Student: What does the surface that the binder covers look like? The target is a DUF2835 family protein from Oceanospirillales, and its sequence is: MEDRSNSIIVDILISAEDYLQHYQGSVSQVSALARDGRRVRFPSRILQPFVSKEGIHGTFAIQFDEHHKFAGIEKIS
The binder is a minibinder of 86 residues, and it starts as: DNEEEVDIKEFKRQMRRTERSAKKEIARAESKEEKIRILFQFFNFIVRQIKTVAKILLKQGKLKELKELLAMYQKLQKIYIEEEKQ

Folding the sequences together gives this model.
């Protein structure tokens, strides 16, 4: 059974216009408020597989390893 | 140090910005079903953000700011109920 204490649940709502203006750069970052109250910052490129013409919207589980490094991301809904 | 604290003014600005983006998406929607989906996504996002911030404000004893946040929630709840009836 995976260690769920290393998963952070975030809700993301970025319009297509905002994505084009703010999140296409190689150094662009997303700052999101996780459901547990933590503020999480990560490179916007992690969300790239989920980009559509309508932007990015959904609930995501971001997995980190024991060293707090990015290990994966999954769209829950 | 204080950068990790909730900045209620910045939170309100972010929520207003998000609302404006949702209104633009709703105006571009081609069907009533799509408009409702966008509204639902926006409402769920905002309510979850408000609940998270409210928990932090309560733990910090910042009751004035908490009352402001709950008033904003009530206004959003009313809007959502009215739009869903369509």
């Amino acid at each position: 059974m995976e260690d769920r204490s290393n998963s952070i649940i975030v809700d993301i709502l970025i319009s297509a216009e905002d994505y084009l203006q703010h999140y296409q750069g190689s150094v662009s970052q997303v700052s999101a408020l996780a459901r547990d109250g933590r503020r999480v910052r990560f490179p916007s490129r992690i969300l790239q597989p989920f980009v559509s013409k309508e932007g990015i919207h959904g609930t995501f589980a971001i997995q980190f390893d024991e060293h707090h490094k990015f290990a994966g991301i999954e769209k829950i809904s | 140090d204080n950068e990790e604290e909730v900045d209620i003014k910045e939170f309100k600005r972010q929520m207003r910005r998000t609302e404006r983006s949702a209104k633009k998406e709703i105006a571009r929607a081609e069907s009533k079903e799509e408009k409702i989906r966008i509204l639902f996504q926006f409402f769920n996002f905002i309510v979850r953000q408000i609940k998270t911030v409210a928990k932090i404000l309560l733990k910090q004893g910042k009751l004035k700011e908490l009352k402001e946040l709950l008033a904003m929630y009530q206004k959003l709840q009313k809007i959502y109920i009215e739009e869903e009836k369509q």

Tutor: The binder lies across a mixed surface. The target's strand residues D11, I12 and L13 form its middle, with L33 and H57 close by, and charged residues sit around them: E17 on a helix, R35 and E54 in loops. In the starting design, binder helix 2 does most of the work. F45 covers D11, I12 and L13, F42 leans on L13, T52 rests on L33, and R48 pairs with D11. From helix 1, K24 forms a salt bridge with E17. Every structure here is modelled, and every verdict on binding is a forecast drawn from a score of that modelled interface, not a measurement.

Student: The first trial is Q41→I, in the middle of binder helix 2. What does Q41 do beforehand?

Tutor: It rests against the target's H57 and hydrogen-bonds to it. With isoleucine, predicted binding is improved, so I41 is carried forward. The hydrogen bond is gone, but I41 still lies against H57. A likely reason is that a greasy side chain suits the face of that ring better than a polar one.

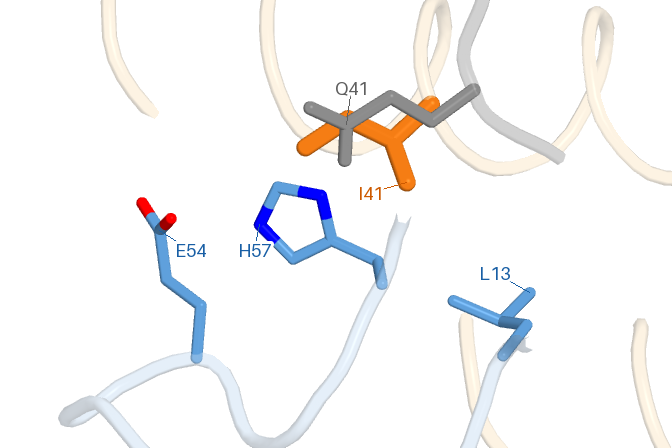
Q41→I in close-up, with the old side chain gray, the new one orange and target residues L13, E54 and H57 blue. In every panel, a dashed line is a polar contact in that particular model; the text goes by what most predictions agree on, which may be fewer bonds.

Student: Next is E25→Q on helix 1. Is E25 near anything?

Tutor: Only marginally: it grazes the target's S15, A16 and E54. The substitution gives a higher predicted affinity, and Q25 joins the best design so far. Q25 keeps just a light touch on S15. Glutamine is about the same size but uncharged, so the gain may come from no longer holding a negative charge near the acidic E54.

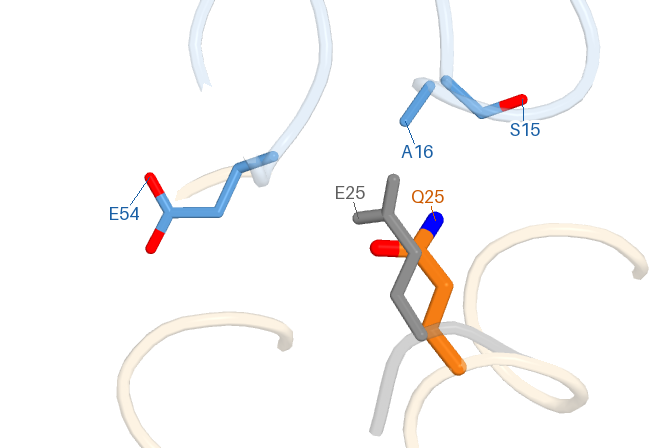
E25→Q in close-up, with target residues S15, A16 and E54.

Student: The third trial makes four substitutions together: E4→Q in the N-terminal loop, Q25→M on helix 1, and R37→E and Q49→Y on helix 2. What do the old residues touch?

Tutor: R37 matters most, lying against the target's E54 and forming a salt bridge with it. E4 brushes R39, Q25 brushes S15, and Q49 brushes D11 and L33. Predicted binding is sharply reduced, so all four are dropped. The model no longer places the binder reliably, so there are no new contacts to read. Putting glutamate opposite E54 could well contribute, but this trial cannot separate the four.

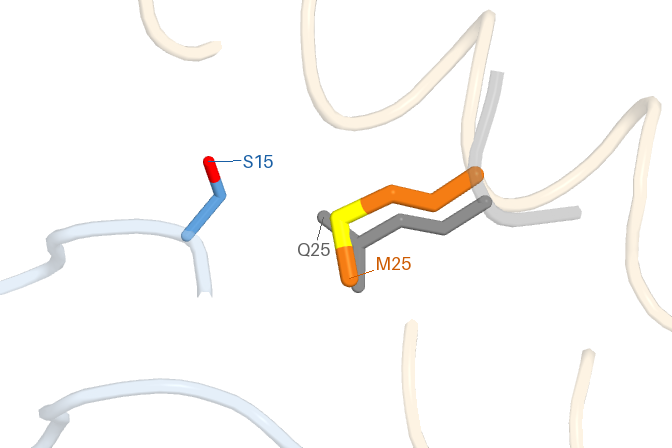
Q25→M, laid onto the earlier design's pose, with target residue S15.

Student: Now position 25 alone: Q25→F. Q25 has only that slight contact with the target's S15, correct?

Tutor: Yes. With phenylalanine, predicted affinity is lower, and Q25 stays. F25 does sit more firmly against S15, and the binder's R48 regains a salt bridge with the target's D11. So the contacts do not explain the drop, though a large aromatic ring may gain little from a small polar serine.

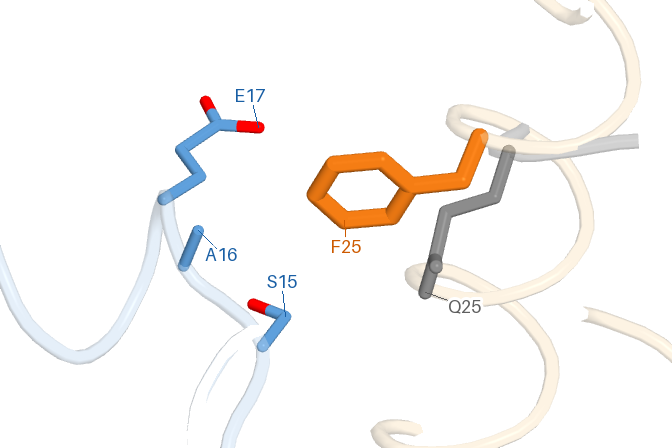
Q25→F in close-up, with target residues S15, A16 and E17.

Student: The next trial pairs F11→V with Q14→E, both on helix 1. What are they near?

Tutor: F11 has no steady contact with the target, and Q14 only skims R39. Together they improve predicted binding, and both are carried forward. E14 now forms a salt bridge with R39, while V11 lightly touches L33. Elsewhere, the binder's T18 settles on L13 and R48 hydrogen-bonds to T59, though I56 loses G37. The new charge pair is a plausible source of the gain, but the two substitutions are not tested apart.

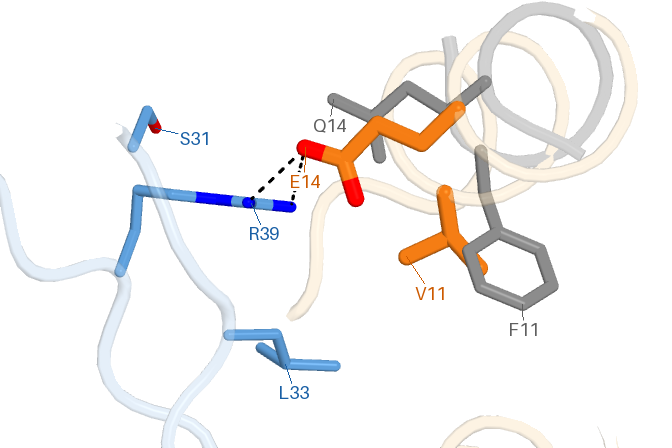
Q14→E and F11→V in close-up, with target residues S31, L33 and R39.

Student: Then E3→R, in the N-terminal loop. Does E3 reach the target?

Tutor: Just faintly, at R38. Predicted binding is essentially unchanged, so E3 is kept. R3 has no steady contact, perhaps because two positive charges repel, although I56 regains its place against the target's G37. Since E3 had so little contact to lose, a flat result is not surprising.

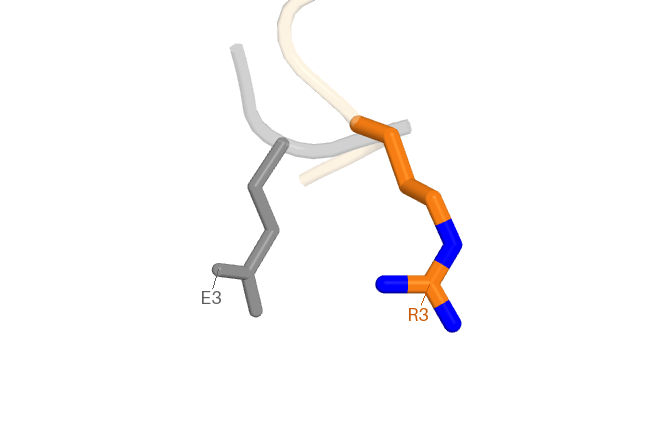
E3→R in close-up, where no target residue is close enough to be drawn.

Student: Another group of four: E4→V in the loop, with F42→Y, K51→A and K55→R on helix 2. What is there before?

Tutor: Very little. F42 has a slight contact with the target's L13, and the other three have no steady contact. As a group they raise the predicted affinity, and all four enter the best design so far. V4 now rests on G37, and R55 hydrogen-bonds to the backbone of R35. Y42 still only skims L13, and A51 touches nothing. The two new contacts may help, but the credit belongs to the group.

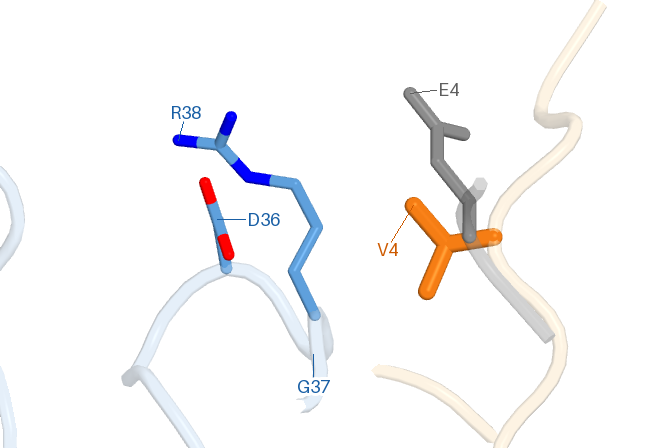
E4→V in close-up, with target residues D36, G37 and R38.

Student: S21→K comes next, on helix 1. What does the serine do?

Tutor: It makes slight contact with the target's S15. Lysine brings predicted binding down, and S21 remains. Yet K21 forms a salt bridge with the target's D18, which would normally be expected to help. The contacts leave this result unexplained.

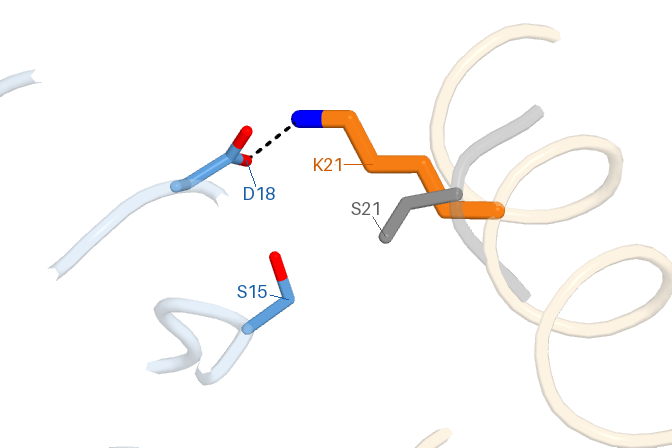
S21→K in close-up, with target residues S15 and D18.

Student: Now R37→E by itself. R37 still has its salt bridge with the target's E54?

Tutor: It does, and it lies against E54 as well. The reversal of charge leaves predicted affinity lower, so R37 stays. E37 now sits near E54 with the same negative charge, and the likely cause is repulsion where there was attraction. This suggests R37→E did some of the harm in the earlier group of four, without accounting for all of it.

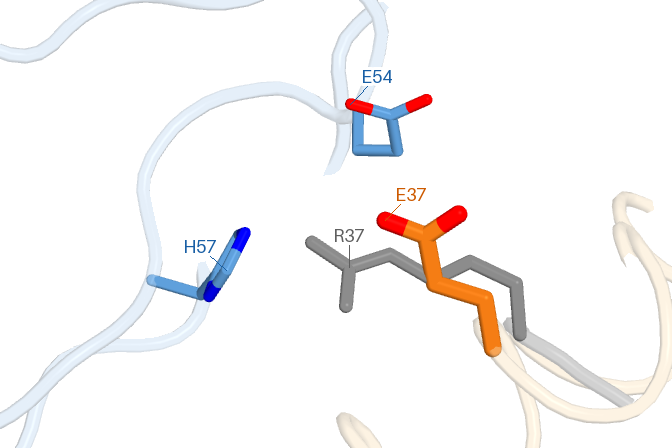
R37→E in close-up, with target residues E54 and H57.

Student: The next trial combines V11→A and Q25→M on helix 1 with F45→L and V53→A on helix 2. What do those residues hold?

Tutor: F45 is the anchor, covering the target's D11, I12 and L13. V11 and V53 each lightly touch L33, and Q25 grazes S15. Predicted binding falls heavily, and none of the four is kept. The binder shifts on the target. M25 gains broad contact, with L13, I14, S15, E54, G55 and H57, but L45 reaches only D11 and L13, A11 and A53 touch nothing, V4 leaves G37, and R37 loses E54. Smaller side chains may hold this surface less well, though the trial cannot say which substitution costs most.

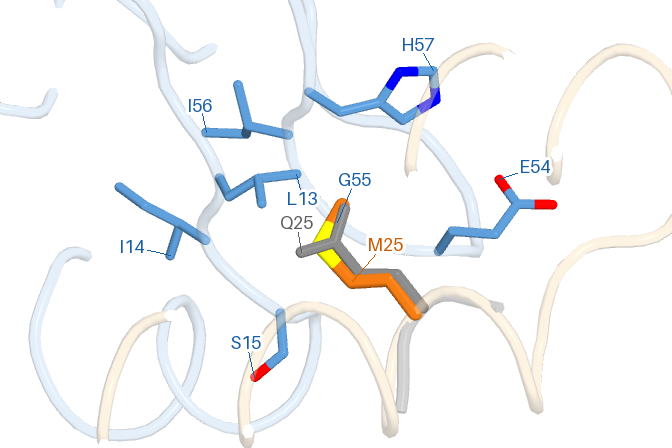
Q25→M, with the old binder laid onto the new pose, and target residues L13, I14, S15, E54, G55, I56 and H57.

Student: What about R55→E on helix 2, where the arginine hydrogen-bonds to the backbone of the target's R35?

Tutor: Predicted affinity drops, and R55 is retained. E55 has no steady contact with the target, so the lost hydrogen bond is the likely reason.

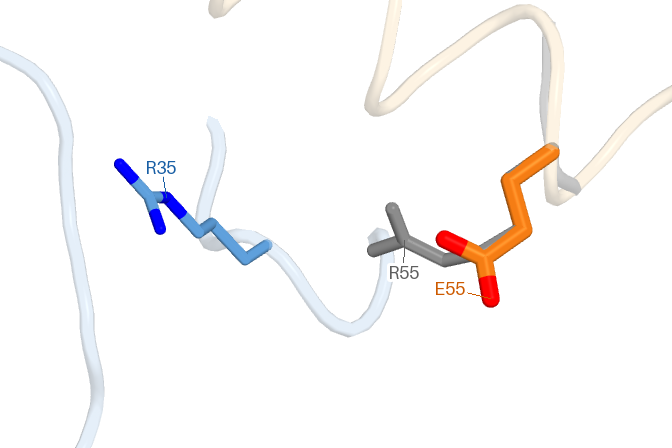
R55→E in close-up, with target residue R35.

Student: Next, A22→L on helix 1. Does A22 touch the target?

Tutor: No, not steadily. Even so, leucine improves predicted binding, and L22 is carried forward. L22 makes no steady contact either. The one visible change is at the binder's Y42, which now sits firmly against L13. That may be part of the gain, but the contacts do not show how L22 would bring it about.

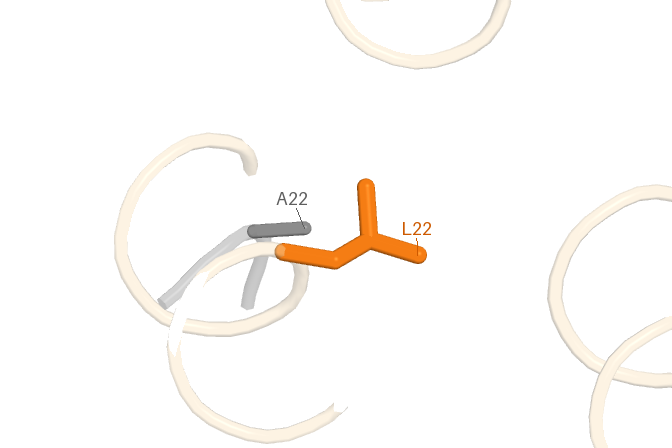
A22→L in close-up, where no target residue is close enough to be drawn.

Student: Then R48→S on helix 2. What is R48 doing by this stage?

Tutor: It lies against the target's D11 and hydrogen-bonds to T59 and S77, despite having the like-charged R35 nearby. Serine makes the predicted binding weaker, so R48 stays. S48 keeps only the contact with D11. It is probably too short to replace the two hydrogen bonds.

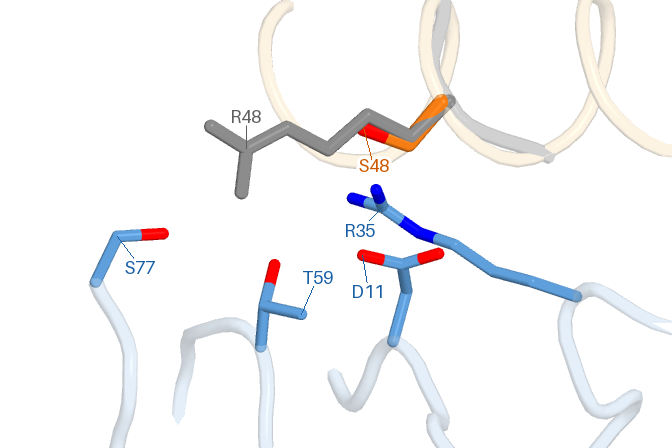
R48→S in close-up, with target residues D11, R35, T59 and S77.

Student: Q74→D is on helix 3. Is that near the interface?

Tutor: Q74 has no steady contact with the target. Still, predicted affinity is far lower with aspartate, and Q74 is kept. D74 touches nothing either, so the contacts offer no explanation.

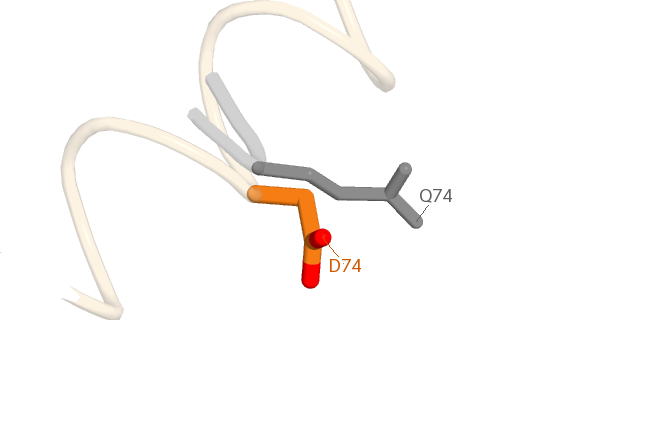
Q74→D in close-up, where no target residue is close enough to be drawn.

Student: Here is Q25→F again, now in the updated design. Q25 still only grazes the target's S15?

Tutor: It does. This time predicted binding is about level, so Q25 stays in place. F25 again rests on S15. The added contact seems to be worth little, and the cost seen earlier may depend on the rest of the design.

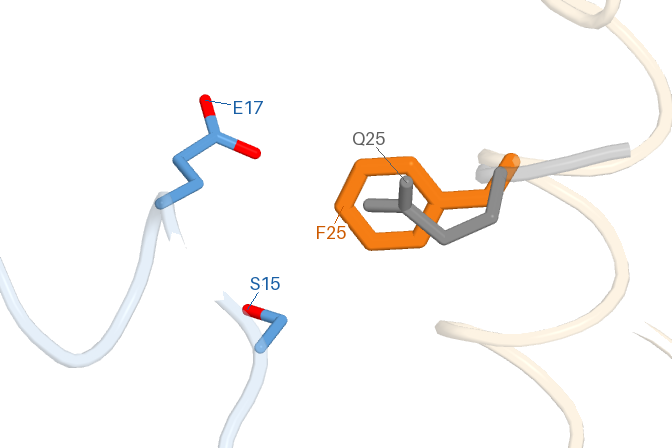
Q25→F in close-up, with target residues S15 and E17.

Student: The next four are V4→L in the loop and R37→H, R48→Q and Q49→M on helix 2. What is at stake?

Tutor: V4 rests on the target's G37, R37 pairs with E54, R48 holds D11, T59 and S77, and Q49 lightly touches D11 and L33. Predicted binding collapses, and all four are set aside. The model gives no dependable placement, so no new contacts can be described. Disturbing two arginines at once may be the main cost, but the group hides each share.

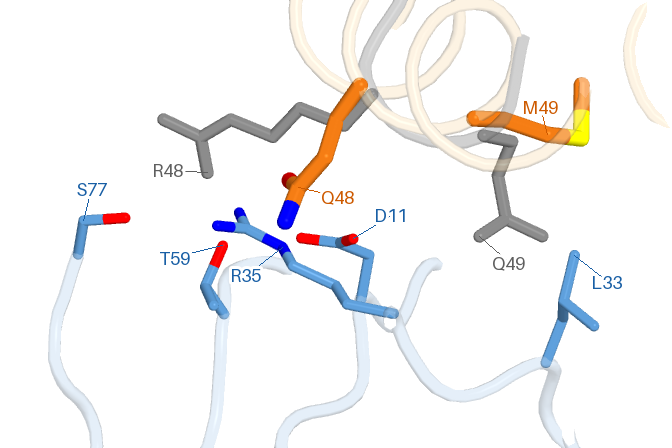
R48→Q and Q49→M, laid onto the earlier design's pose, with target residues D11, L33, R35, T59 and S77.

Student: R55→D returns to the arginine that hydrogen-bonds to the backbone of the target's R35. How does that fare?

Tutor: It lowers the predicted affinity, and R55 remains. D55, like E55 before it, has no steady contact. Neither acid replaces the arginine's hydrogen bond, which is the simplest reading of both results.

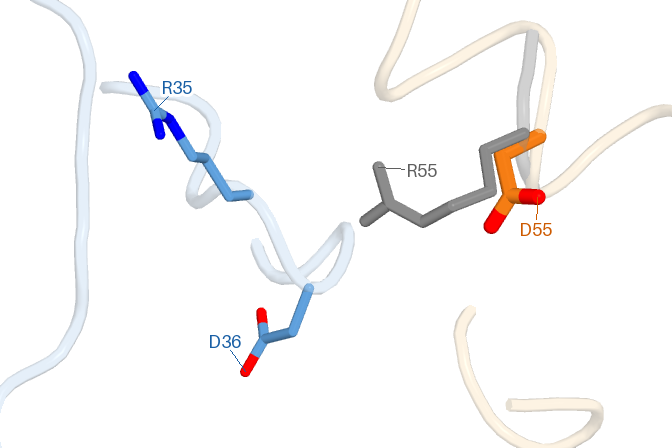
R55→D in close-up, with target residues R35 and D36.

Student: And R48→A, removing the side chain that reaches the target's D11, T59 and S77?

Tutor: Predicted binding is much reduced, so R48 is kept. A48 still touches D11, but both hydrogen bonds go, and the binder's R37 no longer lies against E54. Alanine has no polar group to offer T59 or S77, which probably explains part of the loss.

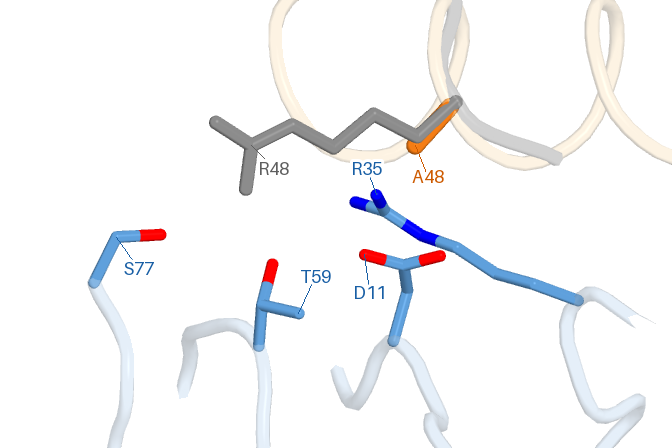
R48→A in close-up, with target residues D11, R35, T59 and S77.

Student: Last, R37→L, where the arginine pairs with the target's E54?

Tutor: Predicted affinity is lower, and R37 stays. L37 still lies against E54 but cannot form the salt bridge, and R48 loses its hydrogen bond to S77. Contact alone seems not to be enough here; the positive charge appears to matter.

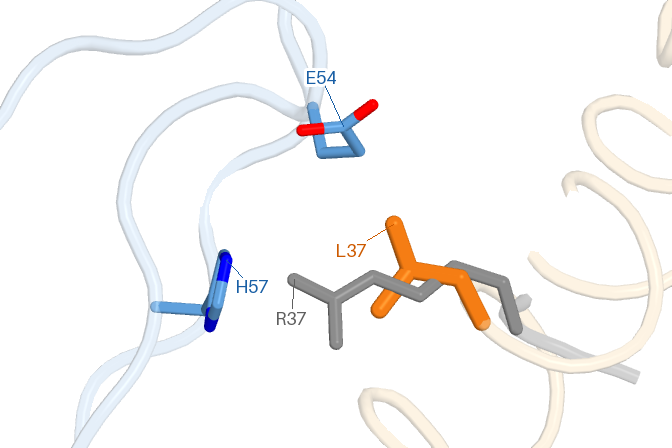
R37→L in close-up, with target residues E54 and H57.

Student: So which design finishes as the best?

Tutor: The one reached with A22→L. It also carries Q41→I, E25→Q, F11→V, Q14→E, E4→V, F42→Y, K51→A and K55→R, and its predicted binding is far better than the starting design's. Its sequence is: DNEVEVDIKEVKREMRRTERSLKKQIARAESKEEKIRILFIYFNFIVRQIATVARILLKQGKLKELKELLAMYQKLQKIYIEEEKQ

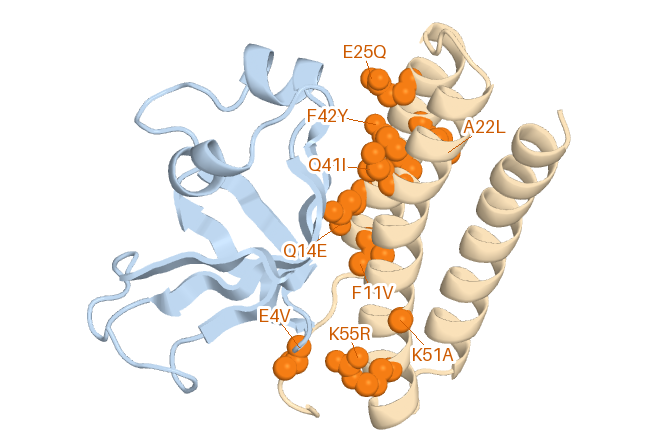
The whole final complex, with the target pale blue, the binder pale orange and the side chains that differ from the start as orange spheres.

Student: What does this target want from a binder?

Tutor: The predictions favor matching its charges around a greasy center. Position 37 calls for a positive side chain facing the target's E54, since both glutamate and leucine score lower there. Position 48 wants arginine, which reaches T59 and S77; serine and alanine both fall short. Position 55 also favors arginine over either acid, for its hydrogen bond to the backbone of R35.

In the center, isoleucine at 41 suits H57 better than glutamine does. F45 covers D11, I12 and L13, and keeping it looks sensible, though its only replacement was tested within a group. An acid at 14 facing R39, valine at 4 on G37 and tyrosine at 42 on L13 all arrived in groups too, so their separate value is unproven. The salt bridges from K24 and R28 to E17, and from E10 to R39, are present in the final model but were never tested.

What to avoid is an acid facing E54, a short side chain at 48, or an acid at 55. At 25, uncharged glutamine is favored over glutamate, and phenylalanine brings no gain. Two cautions remain: lysine at 21 is predicted to hurt despite its new salt bridge, and aspartate at 74 to hurt badly without touching the target. Good contacts are a guide, not a guarantee.